# A nanobody along a strand of the Prp protease

An isoleucine near the C-terminus of the target sits at the middle of this binding site, offering its backbone for hydrogen bonds and its side chain for packing. The target is the ribosomal processing cysteine protease Prp from Erysipelotrichaceae, and the binder is a 125-residue nanobody. All structures and effects described here are model predictions, untested by experiment.

Target sequence: MIHIAVNESNHRIVDLEIKGHAGSDVYGHDLVCAVVSGIGTGLCNALDELCGVKDIVVEEGHISIHIQHPSERTELILRTGLIQLQTAMEANRKFIIIKISEV

Starting nanobody: QVQLVESGGGSVQAGGSLRLSCAASGSTSSLKQMGWFRQAPGKEREGVAALDLESGTEYYANSVKGRFTVSLDNAKNTVYLQMNSLKPEDTALYYCAASDRPTTSLGAIEYYKYWGQGTQVTVSA

The predicted pose of the binder on its target:
Amino acid sequence: MIHIAVNESNHRIVDLEIKGHAGSDVYGHDLVCAVVSGIGTGLCNALDELCGVKDIVVEEGHISIHIQHPSERTELILRTGLIQLQTAMEANRKFIIIKISEV
Amino acid sequence: QVQLVESGGGSVQAGGSLRLSCAASGSTSSLKQMGWFRQAPGKEREGVAALDLESGTEYYANSVKGRFTVSLDNAKNTVYLQMNSLKPEDTALYYCAASDRPTTSLGAIEYYKYWGQGTQVTVSA
């Protein structure tokens, strides 16, 4: 199960975390993880290159992004990534959970 | 036309649990999101939790994170709110609401077109 947790403050994303593995069968196992990892790492690179976000952790089975200074640019990039992750969840509901909380 | 009927409210001591139910009837195939709002005396109505019916994304207010869980019984067109570790500040009239538009945030009250009559939750110290 891949767990995606998002925290929002003043309607802007301030934390996004991806943890776990899909646990799919042998043929589907790596495809769900590959989709989520591709979106997650692409999001991290975009935030770093376009916004200079440095509070990023990328490890096996764990991606964590913290936004110290939310802006229109960081929100647009993060919201785009979240929409892509929600799109992946629609096609893979038993392997992906997304929770969004106000903080 | 959509009708929402809440049930499961009541009185409980702090630390207790309740499960609210919201049964939807009518033209329910158009619904995109269902959620729970609450209003305590003298306060504004606030969003508590919501469920995107298409993606399955769950939304929570900070005050209930980790204590409340929203879920769907698709066969019964019923959304639940499991409330654990209840506190006196959770005392309020709880409303079920539904929207025919997708939303990306909790508590955008203007997005919700259909409303139930509410069910009272009372948590004593």

Numbering runs sequentially along each chain and follows no antibody scheme. The isoleucine is target Ile100. Binder Glu58, in CDR2, and Tyr60, in the framework, pair their backbones with the target strand at Ile98, Ile100 and Glu102. On one side, binder residues 54 to 57 meet a target helix bearing Gln86, Met89 and Glu90, and the loop residue Arg93. On the other, binder Asn62 rests against the target's C-terminus, while binder Lys65 hydrogen-bonds to target Asn7.

Each mutant is built on, and compared with, the best design so far, called the baseline.

## CDR2 beside the helix

The first mutant carries Glu54Lys. Of the two, baseline and mutant, the better predicted binder is the mutant. The glutamate makes a backbone hydrogen bond with target Arg93; the lysine keeps it and also packs against target Glu90. Replacing a negative charge with a positive one beside that acidic residue probably accounts for the gain. Lys54 joins the baseline.

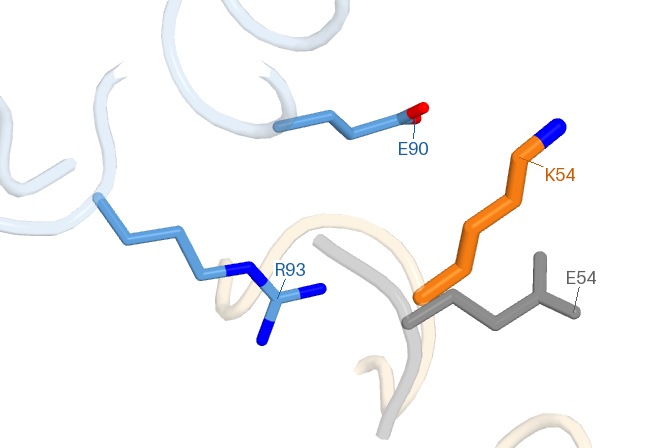
Glu54Lys beside target Glu90 and Arg93, with the old side chain in gray, the new one in orange and target residues in blue. Each close-up shows one of several predicted models, with close polar atoms joined by dashes; the text follows the consensus of the predictions, so the two can differ.

Following Gly56Lys, Thr57Gln and Thr104Ser together, the nanobody is expected to bind far less tightly. In the baseline, Gly56 grazes target Met89, Arg93 and Ile98, while Thr57 hydrogen-bonds to target Gln86 and lies against Ile98 and Ile100. Binder Thr104, in CDR3, hardly reaches the target. The mutant cannot be placed reliably, so its contacts are unknown. Longer side chains at 56 and 57 may crowd a close fit, but no single change can be blamed, and none is kept.

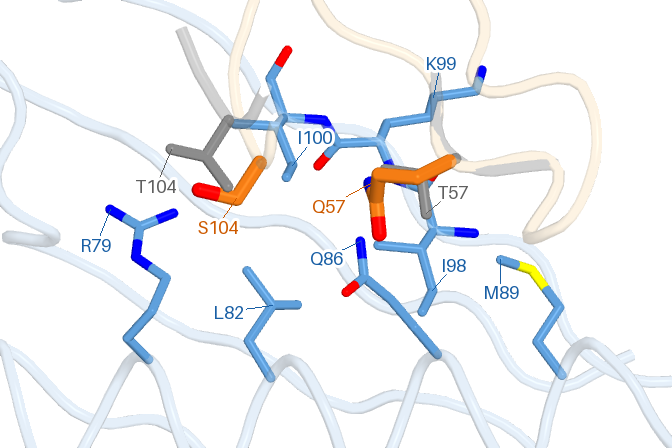
Thr57Gln and Thr104Ser, laid onto the earlier design's pose, with target residues including Arg79, Gln86, Ile98 and Ile100.

For Ser55Asp, predicted binding is higher. The serine rests against target Glu90, whereas the aspartate packs against Met89 and makes a backbone hydrogen bond with Arg93. An acid near Glu90 might seem unwelcome, but the positive Arg93 is also close, and the new contacts suggest a better seat at the end of the helix. Asp55 is carried forward.

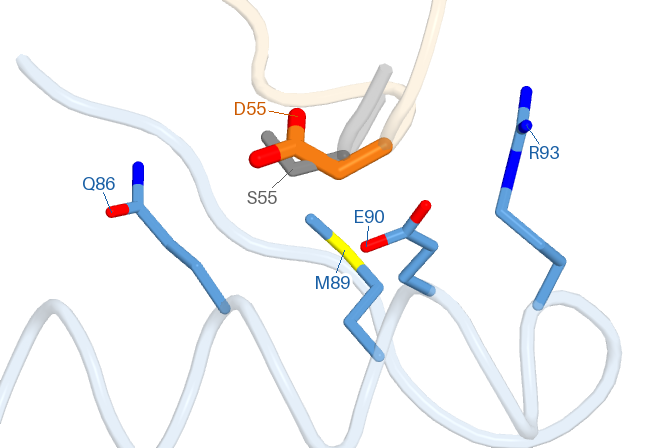
Ser55Asp with target Gln86, Met89, Glu90 and Arg93.

## The margins of the site

In this model, Ser105Gly appears to leave the nanobody much worse at binding. Neither residue at this CDR3 position holds a lasting contact with the target, so the contacts do not explain the loss. Glycine allows a backbone more freedom and might loosen the loop. The baseline keeps Ser105.

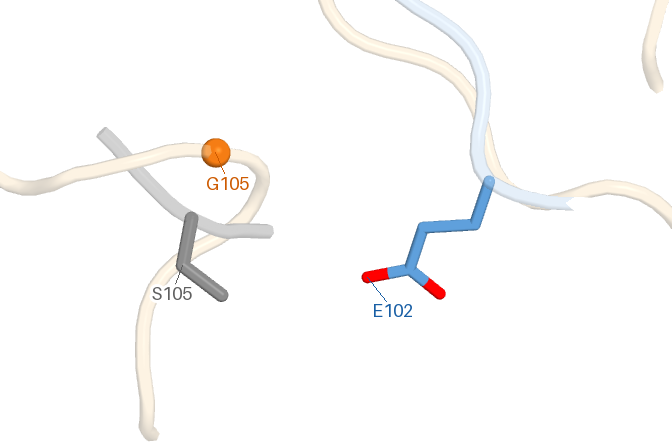
Ser105Gly with target Glu102.

Compared with the baseline, the mutant carrying Thr104Arg shows a gain in predicted affinity. The threonine only brushes target Glu8, and the arginine only brushes target Gln86. Arginine's reach could help at the rim of an interface, but such faint contact offers no firm explanation. Arg104 enters the baseline.

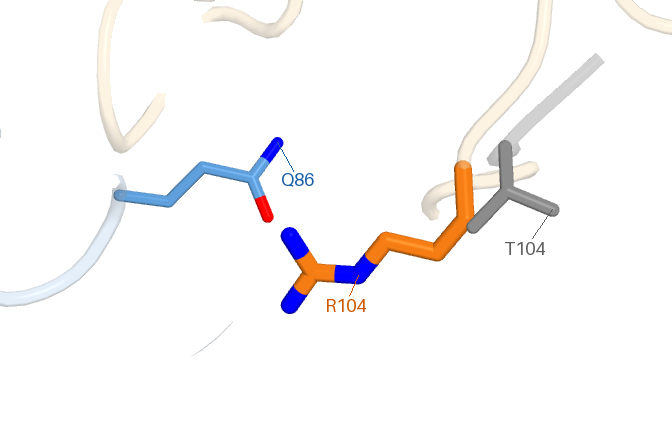
Thr104Arg with target Gln86.

The modelled interaction of the Asp52Asn mutant loses strength against the baseline. This CDR2 position makes no persistent target contact before or after, leaving the cause unclear. Because the change removes a charge while nearly preserving shape, the aspartate may help organize the nanobody's own loop. Asp52 stays.

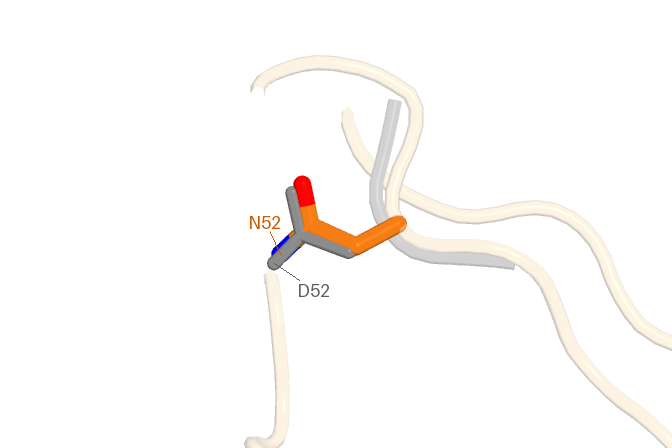
Asp52Asn, with no target residue near enough to be drawn.

## Around target Met89 and Glu90

Between the baseline and a mutant combining Lys54Arg, Gly56Lys and Tyr59Asn, the better predicted binder is the baseline, by a wide margin. There, Lys54 forms a salt bridge with target Glu90, Gly56 lightly touches target Met89, Arg93 and Ile98, and Tyr59 packs against target Ile100. The model finds no dependable arrangement for the mutant. Arginine preserves the charge at 54, so added bulk at 56 or the missing ring at 59 seems the likelier cause, though this mutant cannot separate them. All three changes are dropped.

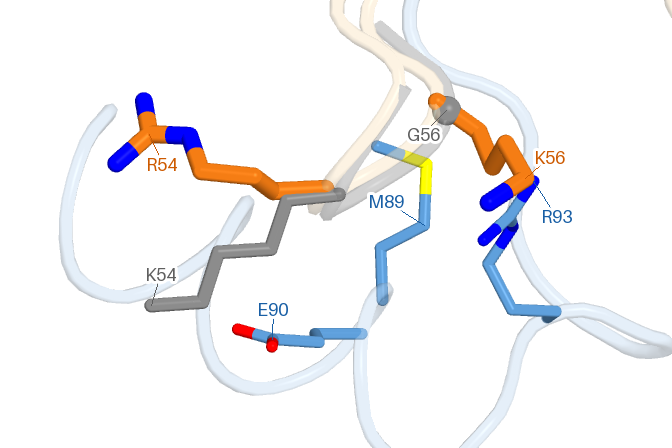
Lys54Arg and Gly56Lys, laid onto the earlier design's pose, with target Met89, Glu90 and Arg93.

After Asp55Asn, Ser99Ala and Tyr111Asn, the nanobody is predicted to bind more tightly. Binder Asp55 by now packs against both Met89 and Glu90 of the target; asparagine keeps that packing but gives up the backbone hydrogen bond with Arg93. Binder positions 99 and 111, in CDR3, have no stable target contact in either form. Removing a negative charge beside Glu90 is a plausible benefit, but the credit belongs to the group, and all three changes are carried forward.

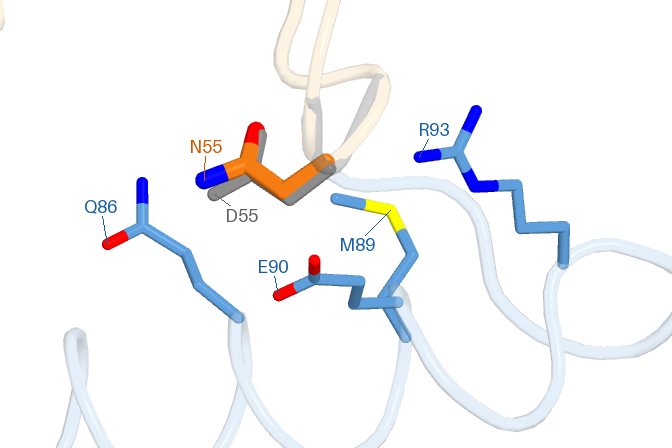
Asp55Asn with target Gln86, Met89, Glu90 and Arg93.

## The paired strand and its neighboring helix

With Glu58Trp, computed binding is far lower. Like the glutamate, the tryptophan pairs its backbone with target Ile98 and Ile100 and lies against Lys99. It adds packing against target Ile97, while binder Asn62 loses its packing against target Glu102. The added contact apparently does not make up for that shift, or for removing a negative charge beside Lys99. Glu58 is retained.

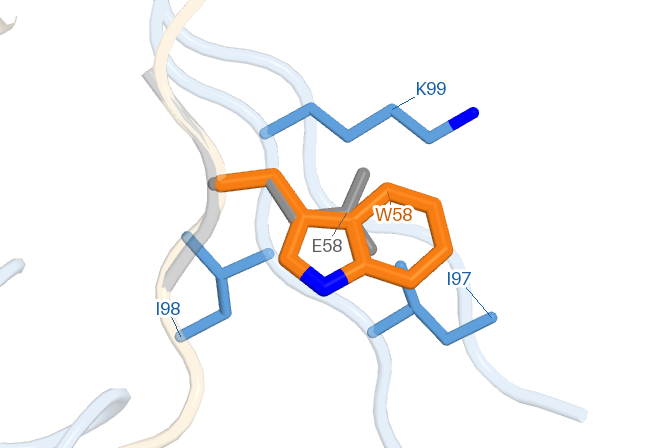
Glu58Trp with target Ile97, Ile98 and Lys99.

In the model, Glu58Val appears to make the nanobody a much poorer binder. Valine generally suits strands, and it preserves both the local backbone pairing and the packing against target Lys99. However, it cannot complement the lysine's charge, and farther along, binder Asn62 loses its backbone hydrogen bond with target Glu102. Either could contribute. The baseline is unchanged.

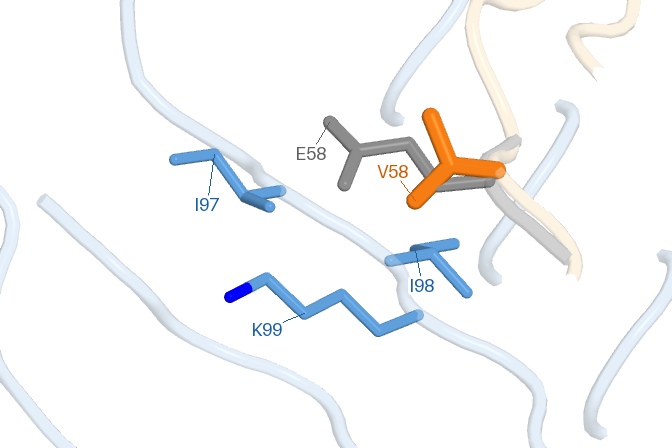
Glu58Val with target Ile97, Ile98 and Lys99.

Relative to the baseline, the mutant carrying Glu58Asp, Arg104Val and Leu106Ile shows a large loss of predicted affinity. Beforehand, Glu58 sits on the target strand, Arg104 lies near the similarly charged target Arg79, and Leu106 just reaches target Glu102. Afterward, the complex is too uncertain to read. Aspartate keeps the charge at 58 on a shorter arm, so reach may matter, but the CDR3 changes could equally be responsible. Removing the like-charge pairing does not save this mutant, which is set aside.

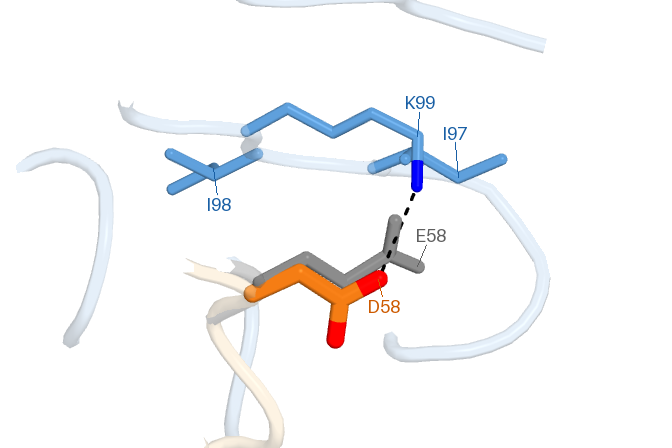
Glu58Asp with target Ile97, Ile98 and Lys99.

The predicted interaction of the Tyr59Gly mutant is much weaker than the baseline's. Tyrosine lays its ring against target Ile100, whereas glycine scarcely touches it. New packing appears elsewhere, between binder Asn55 and target Gln86 and between binder Thr57 and target Ile98, without making good the loss. The ring probably matters as cover for the hydrophobic isoleucine, and glycine may also destabilize the binder's strand. Tyr59 stays.

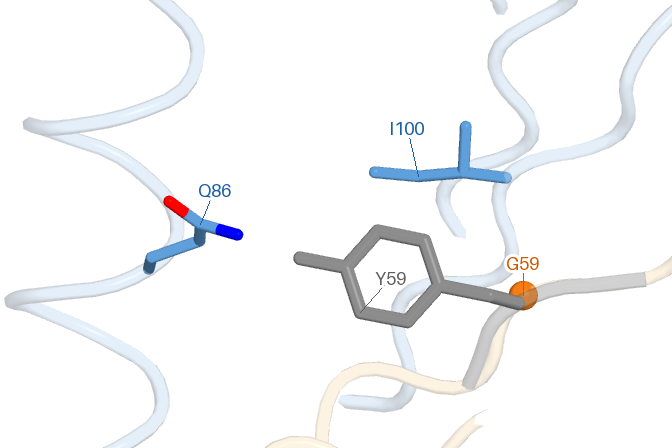
Tyr59Gly with target Gln86 and Ile100.

Of the baseline and the Asn55Val mutant, the baseline is predicted to be by far the better binder. Asparagine packs against target Met89 and Glu90, while valine meets Gln86 instead. Valine is nonpolar and branches close to the backbone, so it may be unable to settle where asparagine and aspartate do. Asn55 is kept.

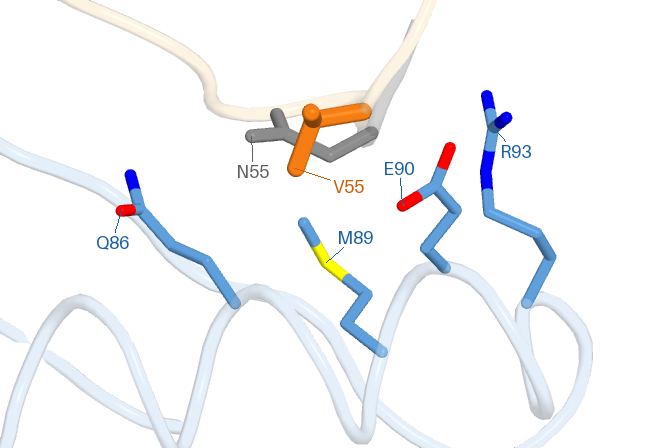
Asn55Val with target Gln86, Met89, Glu90 and Arg93.

Following Tyr59Asp, the nanobody is expected to hold the target far less tightly. The ring that rests on target Ile100 is gone, and no trustworthy placement emerges for the mutant. A small, charged group is a poor partner for isoleucine, and together with the glycine result this suggests a need for broad nonpolar surface here. The change is discarded.

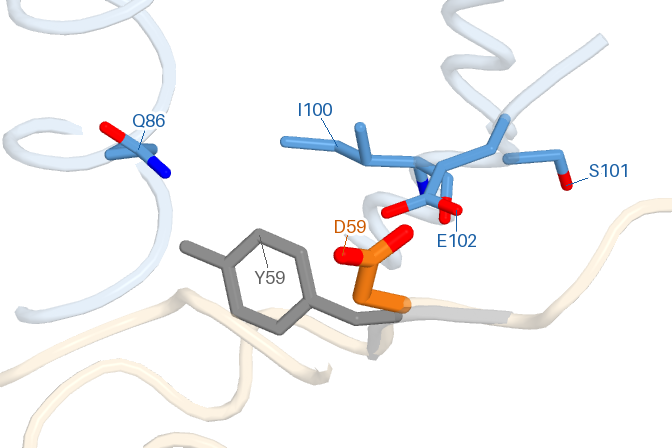
Tyr59Asp, laid onto the earlier design's pose, with target Gln86, Ile100, Ser101 and Glu102.

For Leu53Phe, Thr57Glu and Tyr59Ser together, predicted binding is much lower. In the baseline, Leu53 skims target Arg93, Thr57 hydrogen-bonds to target Gln86, and both Thr57 and Tyr59 press against target Ile100. The mutant's position on the target is unresolved. Altering both of those partners of Ile100 is a plausible cause, although the individual effects are unknown. The baseline stands.

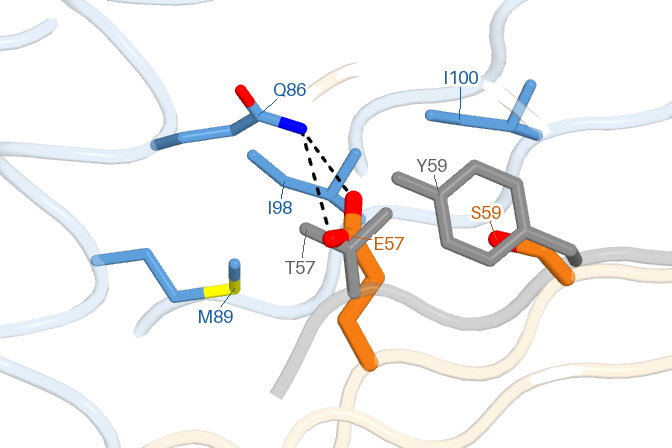
Thr57Glu and Tyr59Ser with target Gln86, Met89, Ile98 and Ile100.

As modelled, Glu58Asn appears to leave the nanobody far worse at binding. Backbone pairing with target Ile98 and Ile100 and packing against Lys99 all persist, so the contacts alone do not explain it. Asparagine, valine and tryptophan differ widely in shape but all lack a negative charge. That points to attraction between binder Glu58 and target Lys99, an inference only, since no salt bridge is seen between them. Glu58 remains.

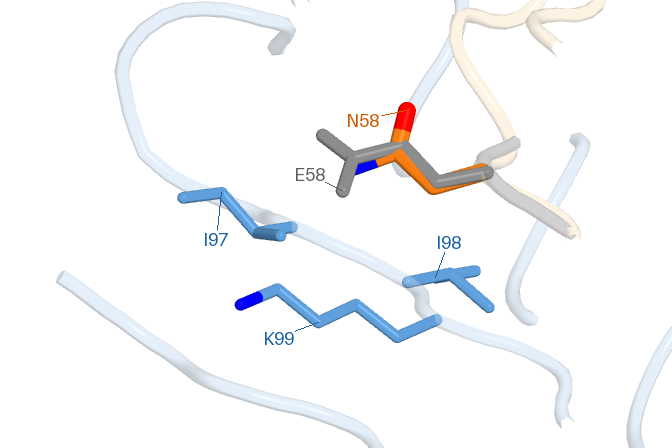
Glu58Asn with target Ile97, Ile98 and Lys99.

Against the baseline, the mutant carrying Asn55Lys shows a large drop in computed affinity. Asparagine's packing against target Met89 and Glu90 gives way to glancing contact with those residues, Gln86 and Arg93. Lysine may be too long for this spot, or be repelled by Arg93. A side chain that suits position 54 need not suit its neighbor, and Asn55 stays.

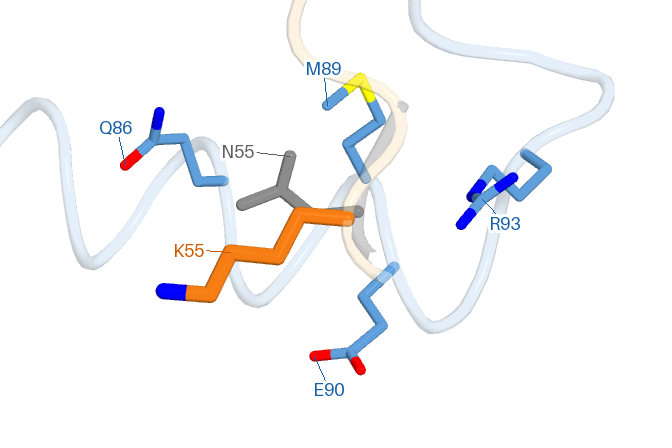
Asn55Lys with target Gln86, Met89, Glu90 and Arg93.

With Lys54Asn, Gly56Asp and Glu58Trp, the modelled interaction loses a great deal of strength. In the baseline, Lys54 meets target Glu90 and Arg93, Gly56 grazes target Met89 and Ile98, and Glu58 lies beside target Lys99. The mutant yields no reliable structure of the complex. Glu58Trp is already unfavorable alone; losing the positive charge at 54 and adding a side chain at 56 may compound it. None of these changes is adopted.

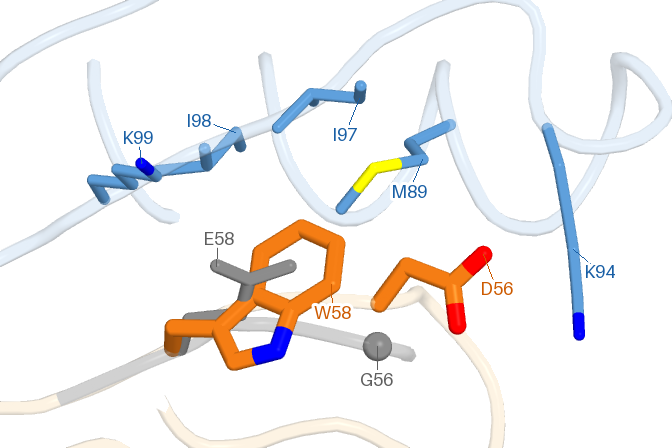
Glu58Trp and Gly56Asp with target Met89, Lys94, Ile97, Ile98 and Lys99.

## The whole interface

The best design carries Glu54Lys, Ser55Asn (by way of aspartate), Ser99Ala, Thr104Arg and Tyr111Asn. It is predicted to bind far better than the starting nanobody, and its interface is modelled with confidence.

Final nanobody: QVQLVESGGGSVQAGGSLRLSCAASGSTSSLKQMGWFRQAPGKEREGVAALDLKNGTEYYANSVKGRFTVSLDNAKNTVYLQMNSLKPEDTALYYCAAADRPTRSLGAIENYKYWGQGTQVTVSA

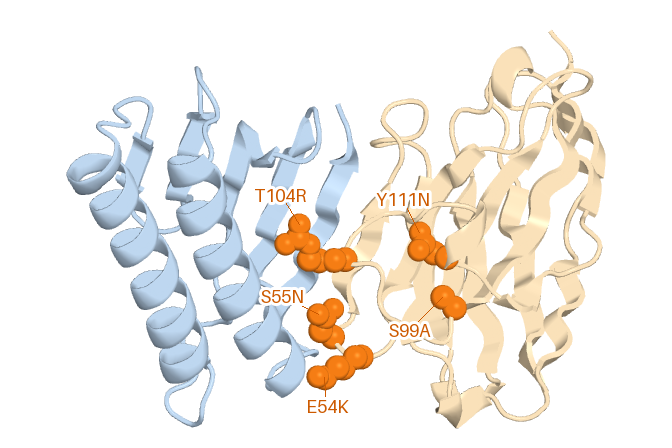
The final complex, with the target in pale blue, the binder in pale orange and side chains that differ from the start as orange spheres.

The predictions favor a binder that pairs with the target's C-terminal strand through the backbones of residues 58, 60 and 62. Along that stretch they prefer glutamate at 58, beside target Lys99, and a large ring such as tyrosine at 59, over target Ile100. Binder Thr57 links target Gln86 and Ile100, and Gly56 sits close to the target surface. Both look worth keeping, though they are only ever changed in combination. The binder's framework contacts, Tyr60, Asn62 and Lys65, are never varied.

At the helix, the predictions favor lysine at 54, next to target Glu90, and a compact polar residue at 55, asparagine or aspartate, against target Met89. Toward the margins they prefer binder Asp52, Arg104 and Ser105, for reasons the contacts leave open. They disfavor neutral replacements at 58, small residues at 59, and valine or lysine at 55, and they warn against assuming that a residue without target contacts is free to change.